The target was a DUF6916 domain-containing protein from Gammaproteobacteria.

Target sequence: MKKFDFETLNNLIDQSIQLKDGENKIVELKVEKVSLPKASDPGYEAFSVDLSSEKDVHCPSGNYLFSHDAFGETQLFMSPYAADKYQIVIARKK

Starting minibinder: NKITKKQQNKIKKLVSKVIKKLKENDLSKKEIIKLVKKLLKEIKKVLKDHPKAQKIFKDKMLGAAKQSDDATELIIALMLIVEKVFEMFNN

This is the structural model for those sequences.
């Protein structure tokens, strides 16, 4: 089953994923790093994804529709933390 | 331009108080967002010399509060956010 999860994103390191903003503009972001939290909770999954852009794109904090053949489509909150650097934080019940 | 260990410890204490409230109370989404906004005001006081870090905490913690389906999801997200932001400003 296609899922936006740690294993799937970890296998996508150095590959690009697509996102659409509210204006349906397509942006490609490279998966730089996928991190697990120091502590875990057995009923929940959590991880972070660090993303970068090669172009001068400006993606403000917000919800975007992310897509890739490996995980399909999912709407996720993403926030910038530096020029051309973005992060998704996932914490959800299994 | 690092977040000092003293600042980190203060932020950890502030977040721990919020986590305790989330565990001990059955808060509505509106109450959770208010609690996170209050936390962010306190973090802003600790990080007066770090406007970039303030903005990053604000964006991430408000996002987590809005998207979390239960208190445990938010607790986990807050802990991970703190970890990641400290890494960003500690090299």
């Amino acid at each position: 089953m296609k899922k936006f999860d740690f294993e799937t994103l970890n296998n996508l390191i150095d590959q690009s994923i697509q996102l659409k903003d509210g204006e349906n503009k397509i942006v490609e972001l490279k998966v730089e790093k996928v991190s697990l939290p120091k502590a875990s909770d057995p009923g929940y999954e959590a991880f972070s994804v660090d993303l970068s852009s090669e172009k001068d794109v400006h993606c403000p904090s917000g919800n975007y529709l992310f897509s890739h053949d490996a995980f399909g489509e999912t709407q996720l909150f993403m926030s910038p933390y530096a020029a051309d650097k973005y992060q998704i934080v996932i914490a959800r019940k299994k | 331009n690092k977040i000092t260990k003293k600042q980190q410890n203060k932020i950890k204490k502030l977040v721990s108080k919020v986590i305790k409230k989330l565990k001990e109370n059955d808060l509505s989404k509106k109450e959770i967002i208010k609690l996170v906004k209050k936390l962010l005001k306190e973090i802003k006081k600790v990080l007066k010399d770090h406007p970039k870090a303030q903005k990053i905490f604000k964006d991430k913690m408000l996002g987590a509060a809005k998207q979390s389906d239960d208190a445990t999801e938010l607790i986990i997200a807050l802990m991970l956010i703190v970890e990641k932001v400290f890494e960003m400003f500690n090299n």

Every structure and binding effect described here was predicted by computation, not measured.

The first round tried E83->P in the binder's fourth helix, and it was predicted to destabilize the complex severely. The glutamate had rested against target K38 and hydrogen-bonded to its backbone, whereas proline kept no lasting contact. Proline also lacks the backbone NH that a helix relies on, so it may have distorted the helix too. E83 stayed.

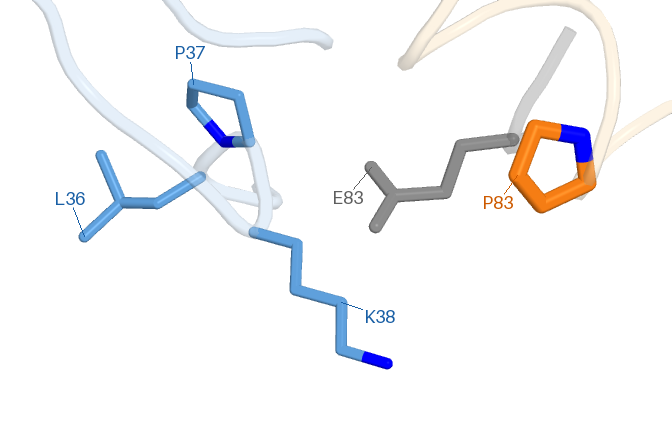
E83->P beside target L36, P37 and K38, with the old side chain in gray, the new one in orange and target residues in blue. Only one of the repeated predictions is pictured each time, with dashes for its possible hydrogen bonds; the discussion ignores those that don't recur across predictions.

Next came D70->E, in a binder loop, which was predicted to stabilize the complex. Both acids lay against target Y44 and hydrogen-bonded to it, so the contacts did not explain the gain, though the extra methylene may have eased the reach. This became the best design so far.

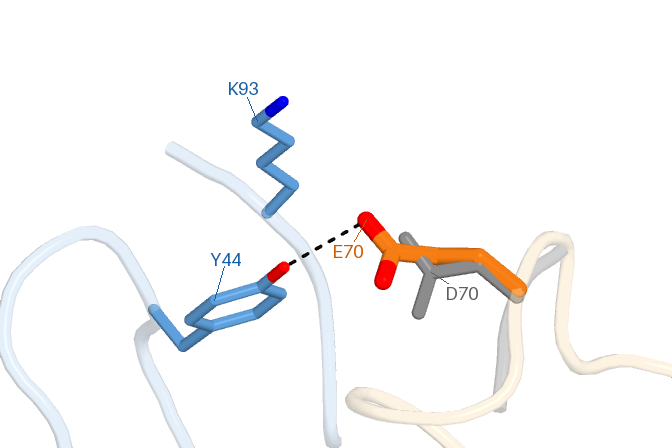
D70->E with target Y44 and K93.

For E73->K, in the binder's fourth helix, the prediction was a large destabilization. The glutamate had nestled against target Y44, A91 and R92 and hydrogen-bonded to the backbone of K93. With lysine, the binder could not be placed reliably, perhaps because a positive charge was unwelcome beside the target's R92 and K93. The mutation was dropped.

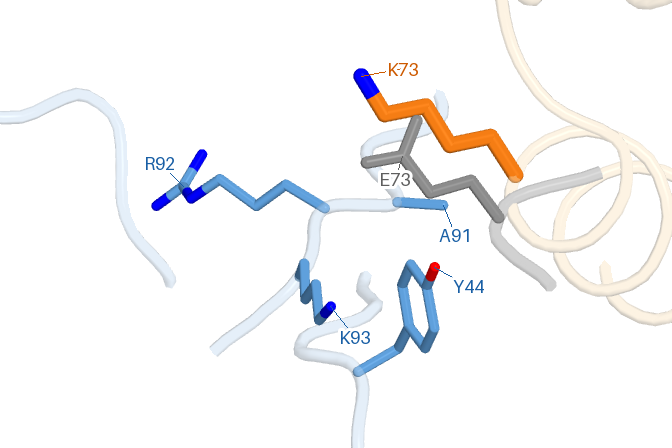
E73->K with target Y44, A91, R92 and K93.

Further along that helix, K84->M left predicted stability about the same. The lysine had hydrogen-bonded to target S35 but sat near the like charge of K33. Methionine gave up both, stayed against target S48 and Q87, and reached V89, which binder L80 no longer touched. Gains and losses may have cancelled, and K84 remained.

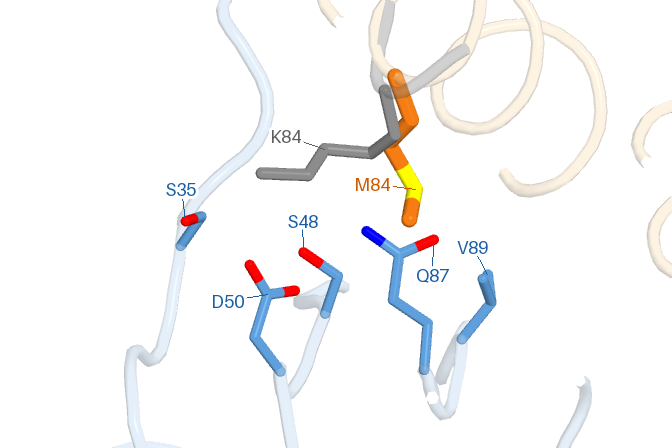
K84->M among target S35, S48, D50, Q87 and V89.

In the binder's third helix, K60->A was predicted to stabilize the complex. Alanine gave up the lysine's hydrogen bonds to target S79 and Q87, but binder K84 shifted away from target K33 and S35, forming a salt bridge with D50 and hydrogen bonds to S48 and Q87. Removing one lysine may have let the other settle better. A60 joined E70 in the best design so far.

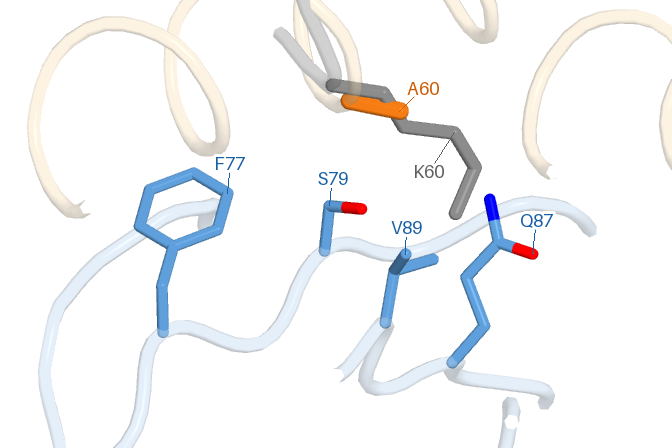
K60->A with target F77, S79, Q87 and V89.

The following round made K84->V, and the modelled complex was strongly destabilized. Valine only grazed target S48 and Q87, losing the hydrogen bonds to them and the salt bridge with D50. A short, branched, nonpolar side chain apparently could neither reach across this patch nor bond to it. The lysine was kept.

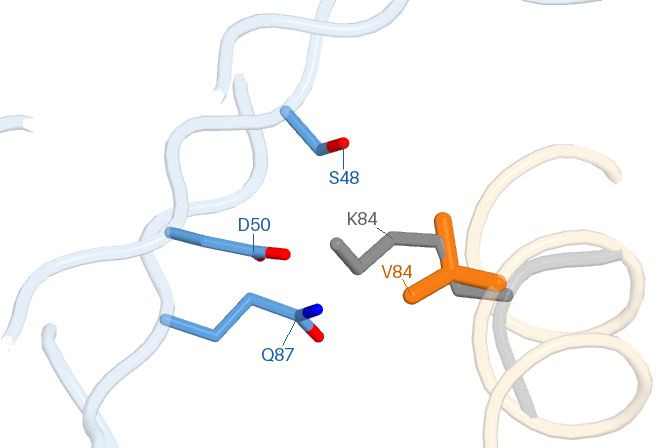
K84->V facing target S48, D50 and Q87.

Back in the binder's loop, E70->Y was predicted to destabilize the complex greatly. The tyrosine leaned on target K93 and abandoned Y44, where the glutamate had both packed and hydrogen-bonded. Since aspartate had also held Y44, the bulky ring seemed a poor replacement for an acid here, and E70 stayed.

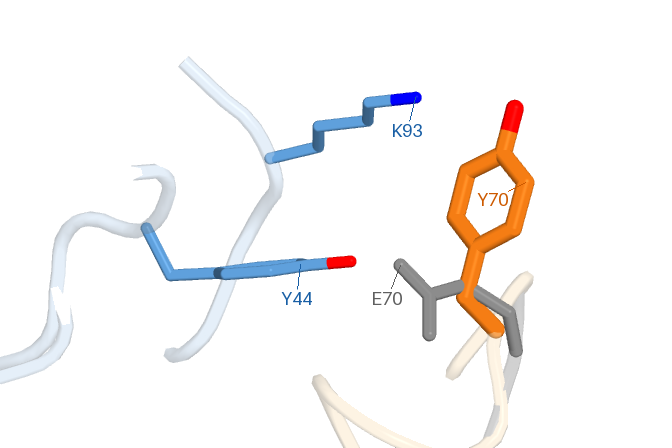
E70->Y near target Y44 and K93.

A77->D, in the binder's fourth helix, brought a steep predicted loss of stability. Alanine had only brushed target V89 and A91, and with aspartate no dependable binding arrangement emerged. The likely cost was pushing a charge against a nonpolar surface, where it would shed water without gaining a partner. Alanine was retained.

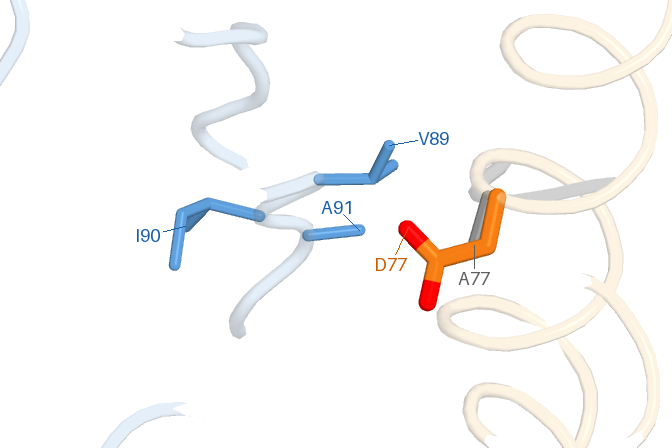
A77->D opposite target V89, I90 and A91.

The third-helix mutation D59->S was predicted to be strongly destabilizing. Aspartate had sat against target S61 and hydrogen-bonded to it, while serine merely skimmed S61, F77, S79 and P80. Binder K84 also traded its hydrogen bonds to target S48 and Q87 for one to S35, back near K33, so the damage may have spread beyond the mutated site. D59 was kept.

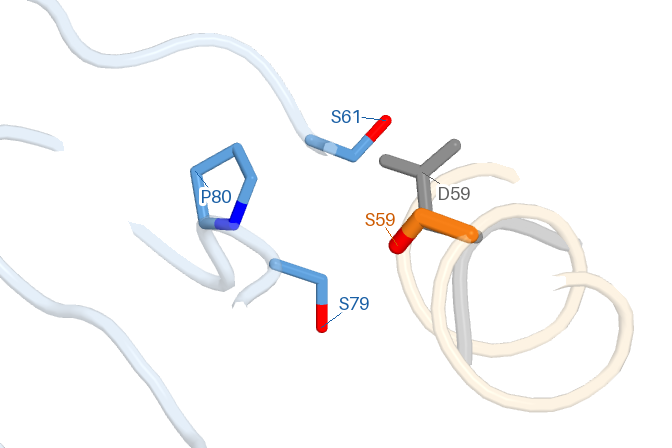
D59->S with target S61, S79 and P80.

Near the end of the binder's fourth helix, E87->Q made no appreciable difference to predicted stability. The glutamate had only a glancing contact with target K33, and the glutamine had no consistent partner. In this design the position seemed peripheral, and the mutation was not adopted.

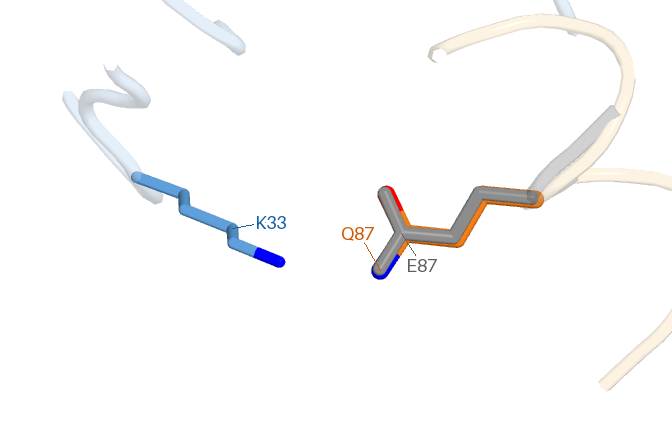
Binder mutation E87->Q near target K33.

E83->P then returned, now alongside E70 and A60, and was predicted to destabilize the complex, plainly though less severely than before. The hold on target K38 vanished again, and binder K84 lost its hydrogen bond to target S48. Proline fared poorly in both settings and was again set aside.

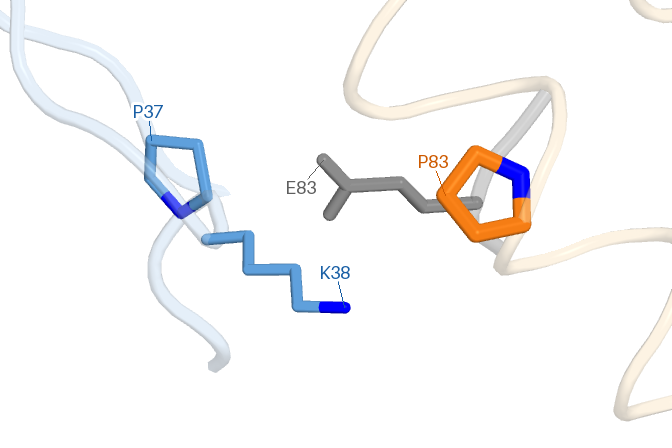
E83->P with target P37 and K38.

A charge reversal, K84->D, was predicted to leave the complex about as stable as before. The salt bridge with target D50 disappeared, but aspartate still hydrogen-bonded to S48 and Q87, and binder L80 gained contact with target S48. Taken with methionine and valine, this suggested that engaging the patch around target S48 and Q87 mattered more than a positive charge. The best design so far kept K84.

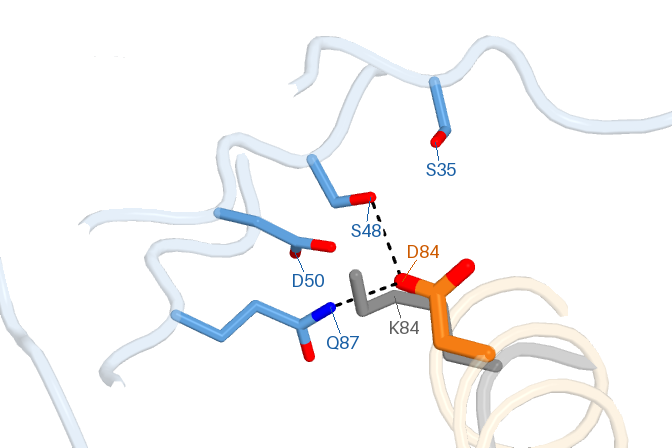
K84->D among target S35, S48, D50 and Q87.

With E73->D, the computed complex was sharply destabilized. The charge was unchanged, but the shorter side chain scarcely reached target Y44, A91, R92 and K93. Binder E70 also let go of target Y44, and new hydrogen bonds from binder Q67 and T72 did not make up the loss. Position 73 appeared to need glutamate's length as well as its charge, and E73 remained.

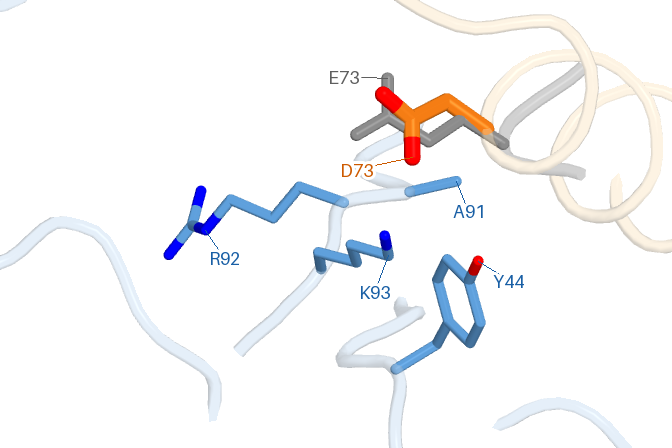
E73->D beside target Y44, A91, R92 and K93.

Midway along the binder's fourth helix, L80->G was predicted to destabilize the complex heavily. Leucine had filled the space against target P37, F47 and V89, and glycine made no sustained contact. Neighbouring binder residues I76 and K84 lost contacts too. Glycine probably left a cavity and loosened the helix, and it was discarded.

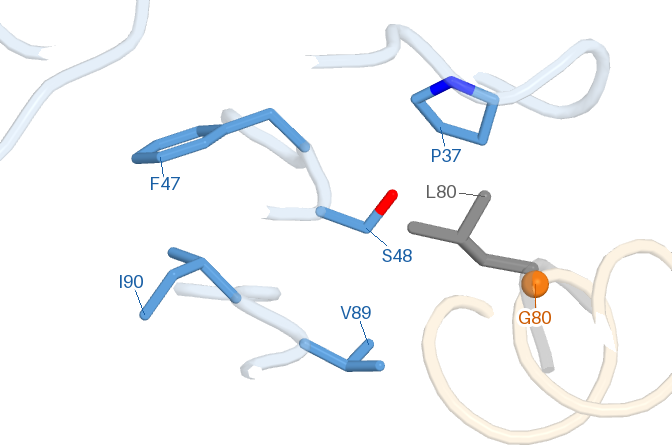
L80->G with target P37, F47, S48, V89 and I90.

The next round, A77->V, came out essentially neutral in the prediction. Valine settled against target V89, I90 and A91, a strand that alanine had hardly touched. The site thus accepted a somewhat larger nonpolar group where it had not accepted aspartate, but the added contact brought no clear benefit. A77 stayed.

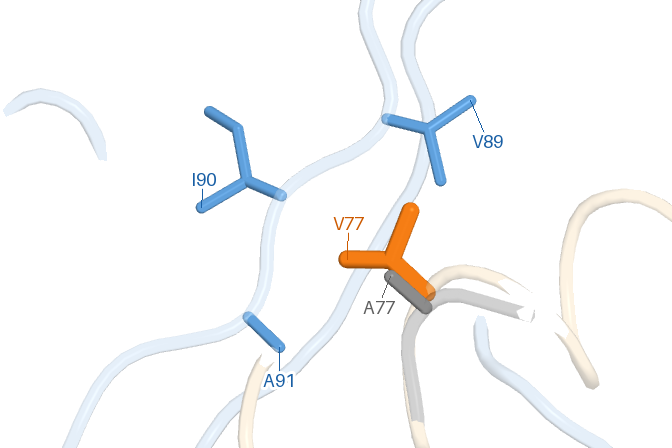
A77->V opposite target V89, I90 and A91.

Predicted stability was little changed by E83->Q. Glutamine preserved the packing and backbone hydrogen bond at target K38, and added contact with P37 and a hydrogen bond to the backbone of L36. A neutral amide can bond to backbone much as an acid can, so the charge seemed dispensable. The mutation was not carried forward.

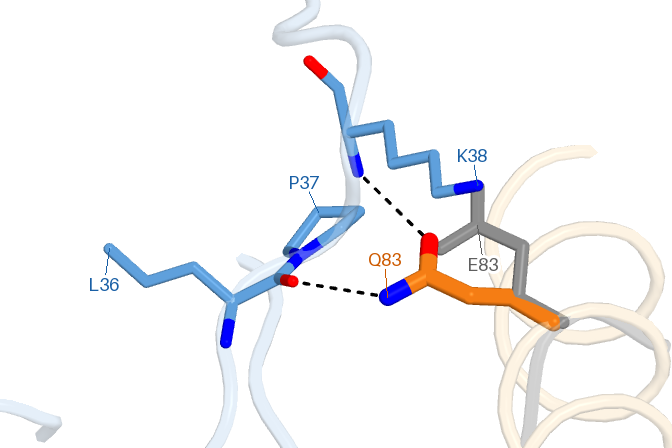
E83->Q along target L36, P37 and K38.

L80->Q was predicted neither to stabilize nor to destabilize the complex appreciably. Glutamine still lay against target P37 and V89 and hydrogen-bonded to the backbone of F47, while binder K84 lost its hydrogen bond to target Q87. Set beside glycine, this suggested that filling the space counted for more than being strictly nonpolar. Leucine remained.

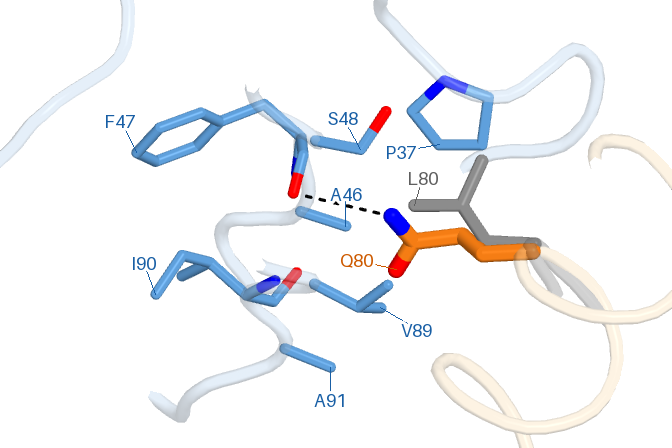
L80->Q with surrounding target residues, including P37, F47, S48 and V89.

When D59->I was tried, the prediction was a much less stable complex. Isoleucine touched target S79 instead of S61, and binder K84 again lost its hydrogen bonds to target S48 and Q87 and moved near K33. Neither a small polar residue nor a branched nonpolar one had substituted for aspartate, which was retained.

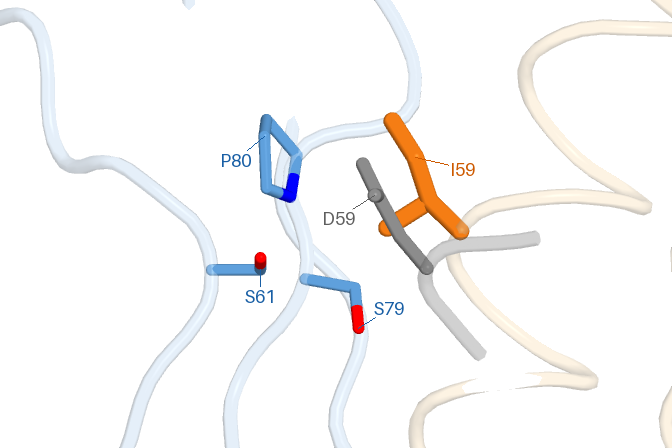
D59->I with target S61, S79 and P80.

M88->Y, toward the end of the binder's fourth helix, was predicted to stabilize the complex. Methionine had simply rested on target Y81. Tyrosine kept that contact, lay against D50 and hydrogen-bonded to D50 and Q87, so a ring with a polar tip plausibly suited this mixed surface. The gain came even though binder K84 shifted from target S48 toward S35 and K33, and binder D59 lost its hydrogen bond to target S61. That bond alone therefore probably did not explain the value of D59. Y88 was kept.

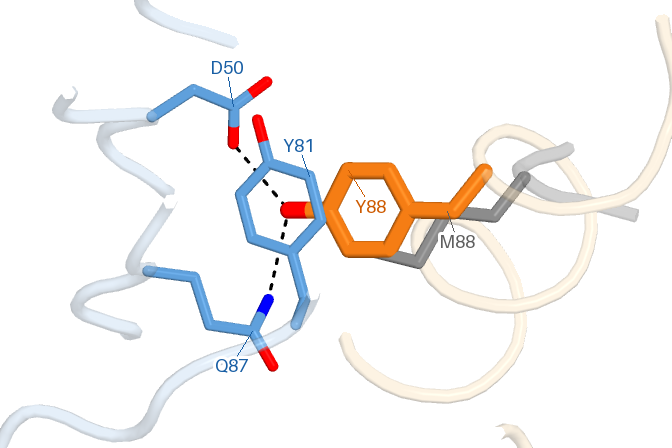
M88->Y with target D50, Y81 and Q87.

The best design overall carried D70->E, K60->A and M88->Y. It was predicted to form a far more stable complex than the starting design, with a confidently modelled interface.

Final sequence: NKITKKQQNKIKKLVSKVIKKLKENDLSKKEIIKLVKKLLKEIKKVLKDHPKAQKIFKDAMLGAAKQSDEATELIIALMLIVEKVFEYFNN

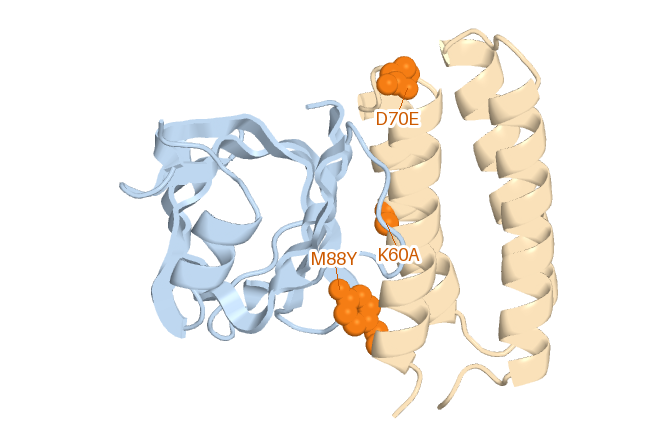
The whole final complex, with the target in pale blue, the binder in pale orange and the side chains that differ from the start as orange spheres.

In sum, the predictions favored a binder that laid its fourth helix across the target's strands, supported by the third. Near target Y44 they favored glutamate at binder positions 70 and 73, the latter also reaching target R92 and the backbone of K93. Around target V89 and A91, they favored a small nonpolar residue at binder position 77 and a space-filling one, leucine or glutamine, at 80. Binder I56, Q67, T72, I76 and I81 also lined the interface but were never varied.

Elsewhere on the binder, the preference was for aspartate at 59, alanine over lysine at 60, and glutamate or glutamine at 83 to bond with the target's loop backbone. Position 84 accepted lysine, methionine or aspartate, each able to engage the polar patch around target S48, and 88 did better with a tyrosine spanning target D50, Y81 and Q87. The predictions argued against serine or isoleucine at 59, tyrosine at 70, a shorter or positive side chain at 73, an acid at 77, glycine at 80, proline at 83 and valine at 84.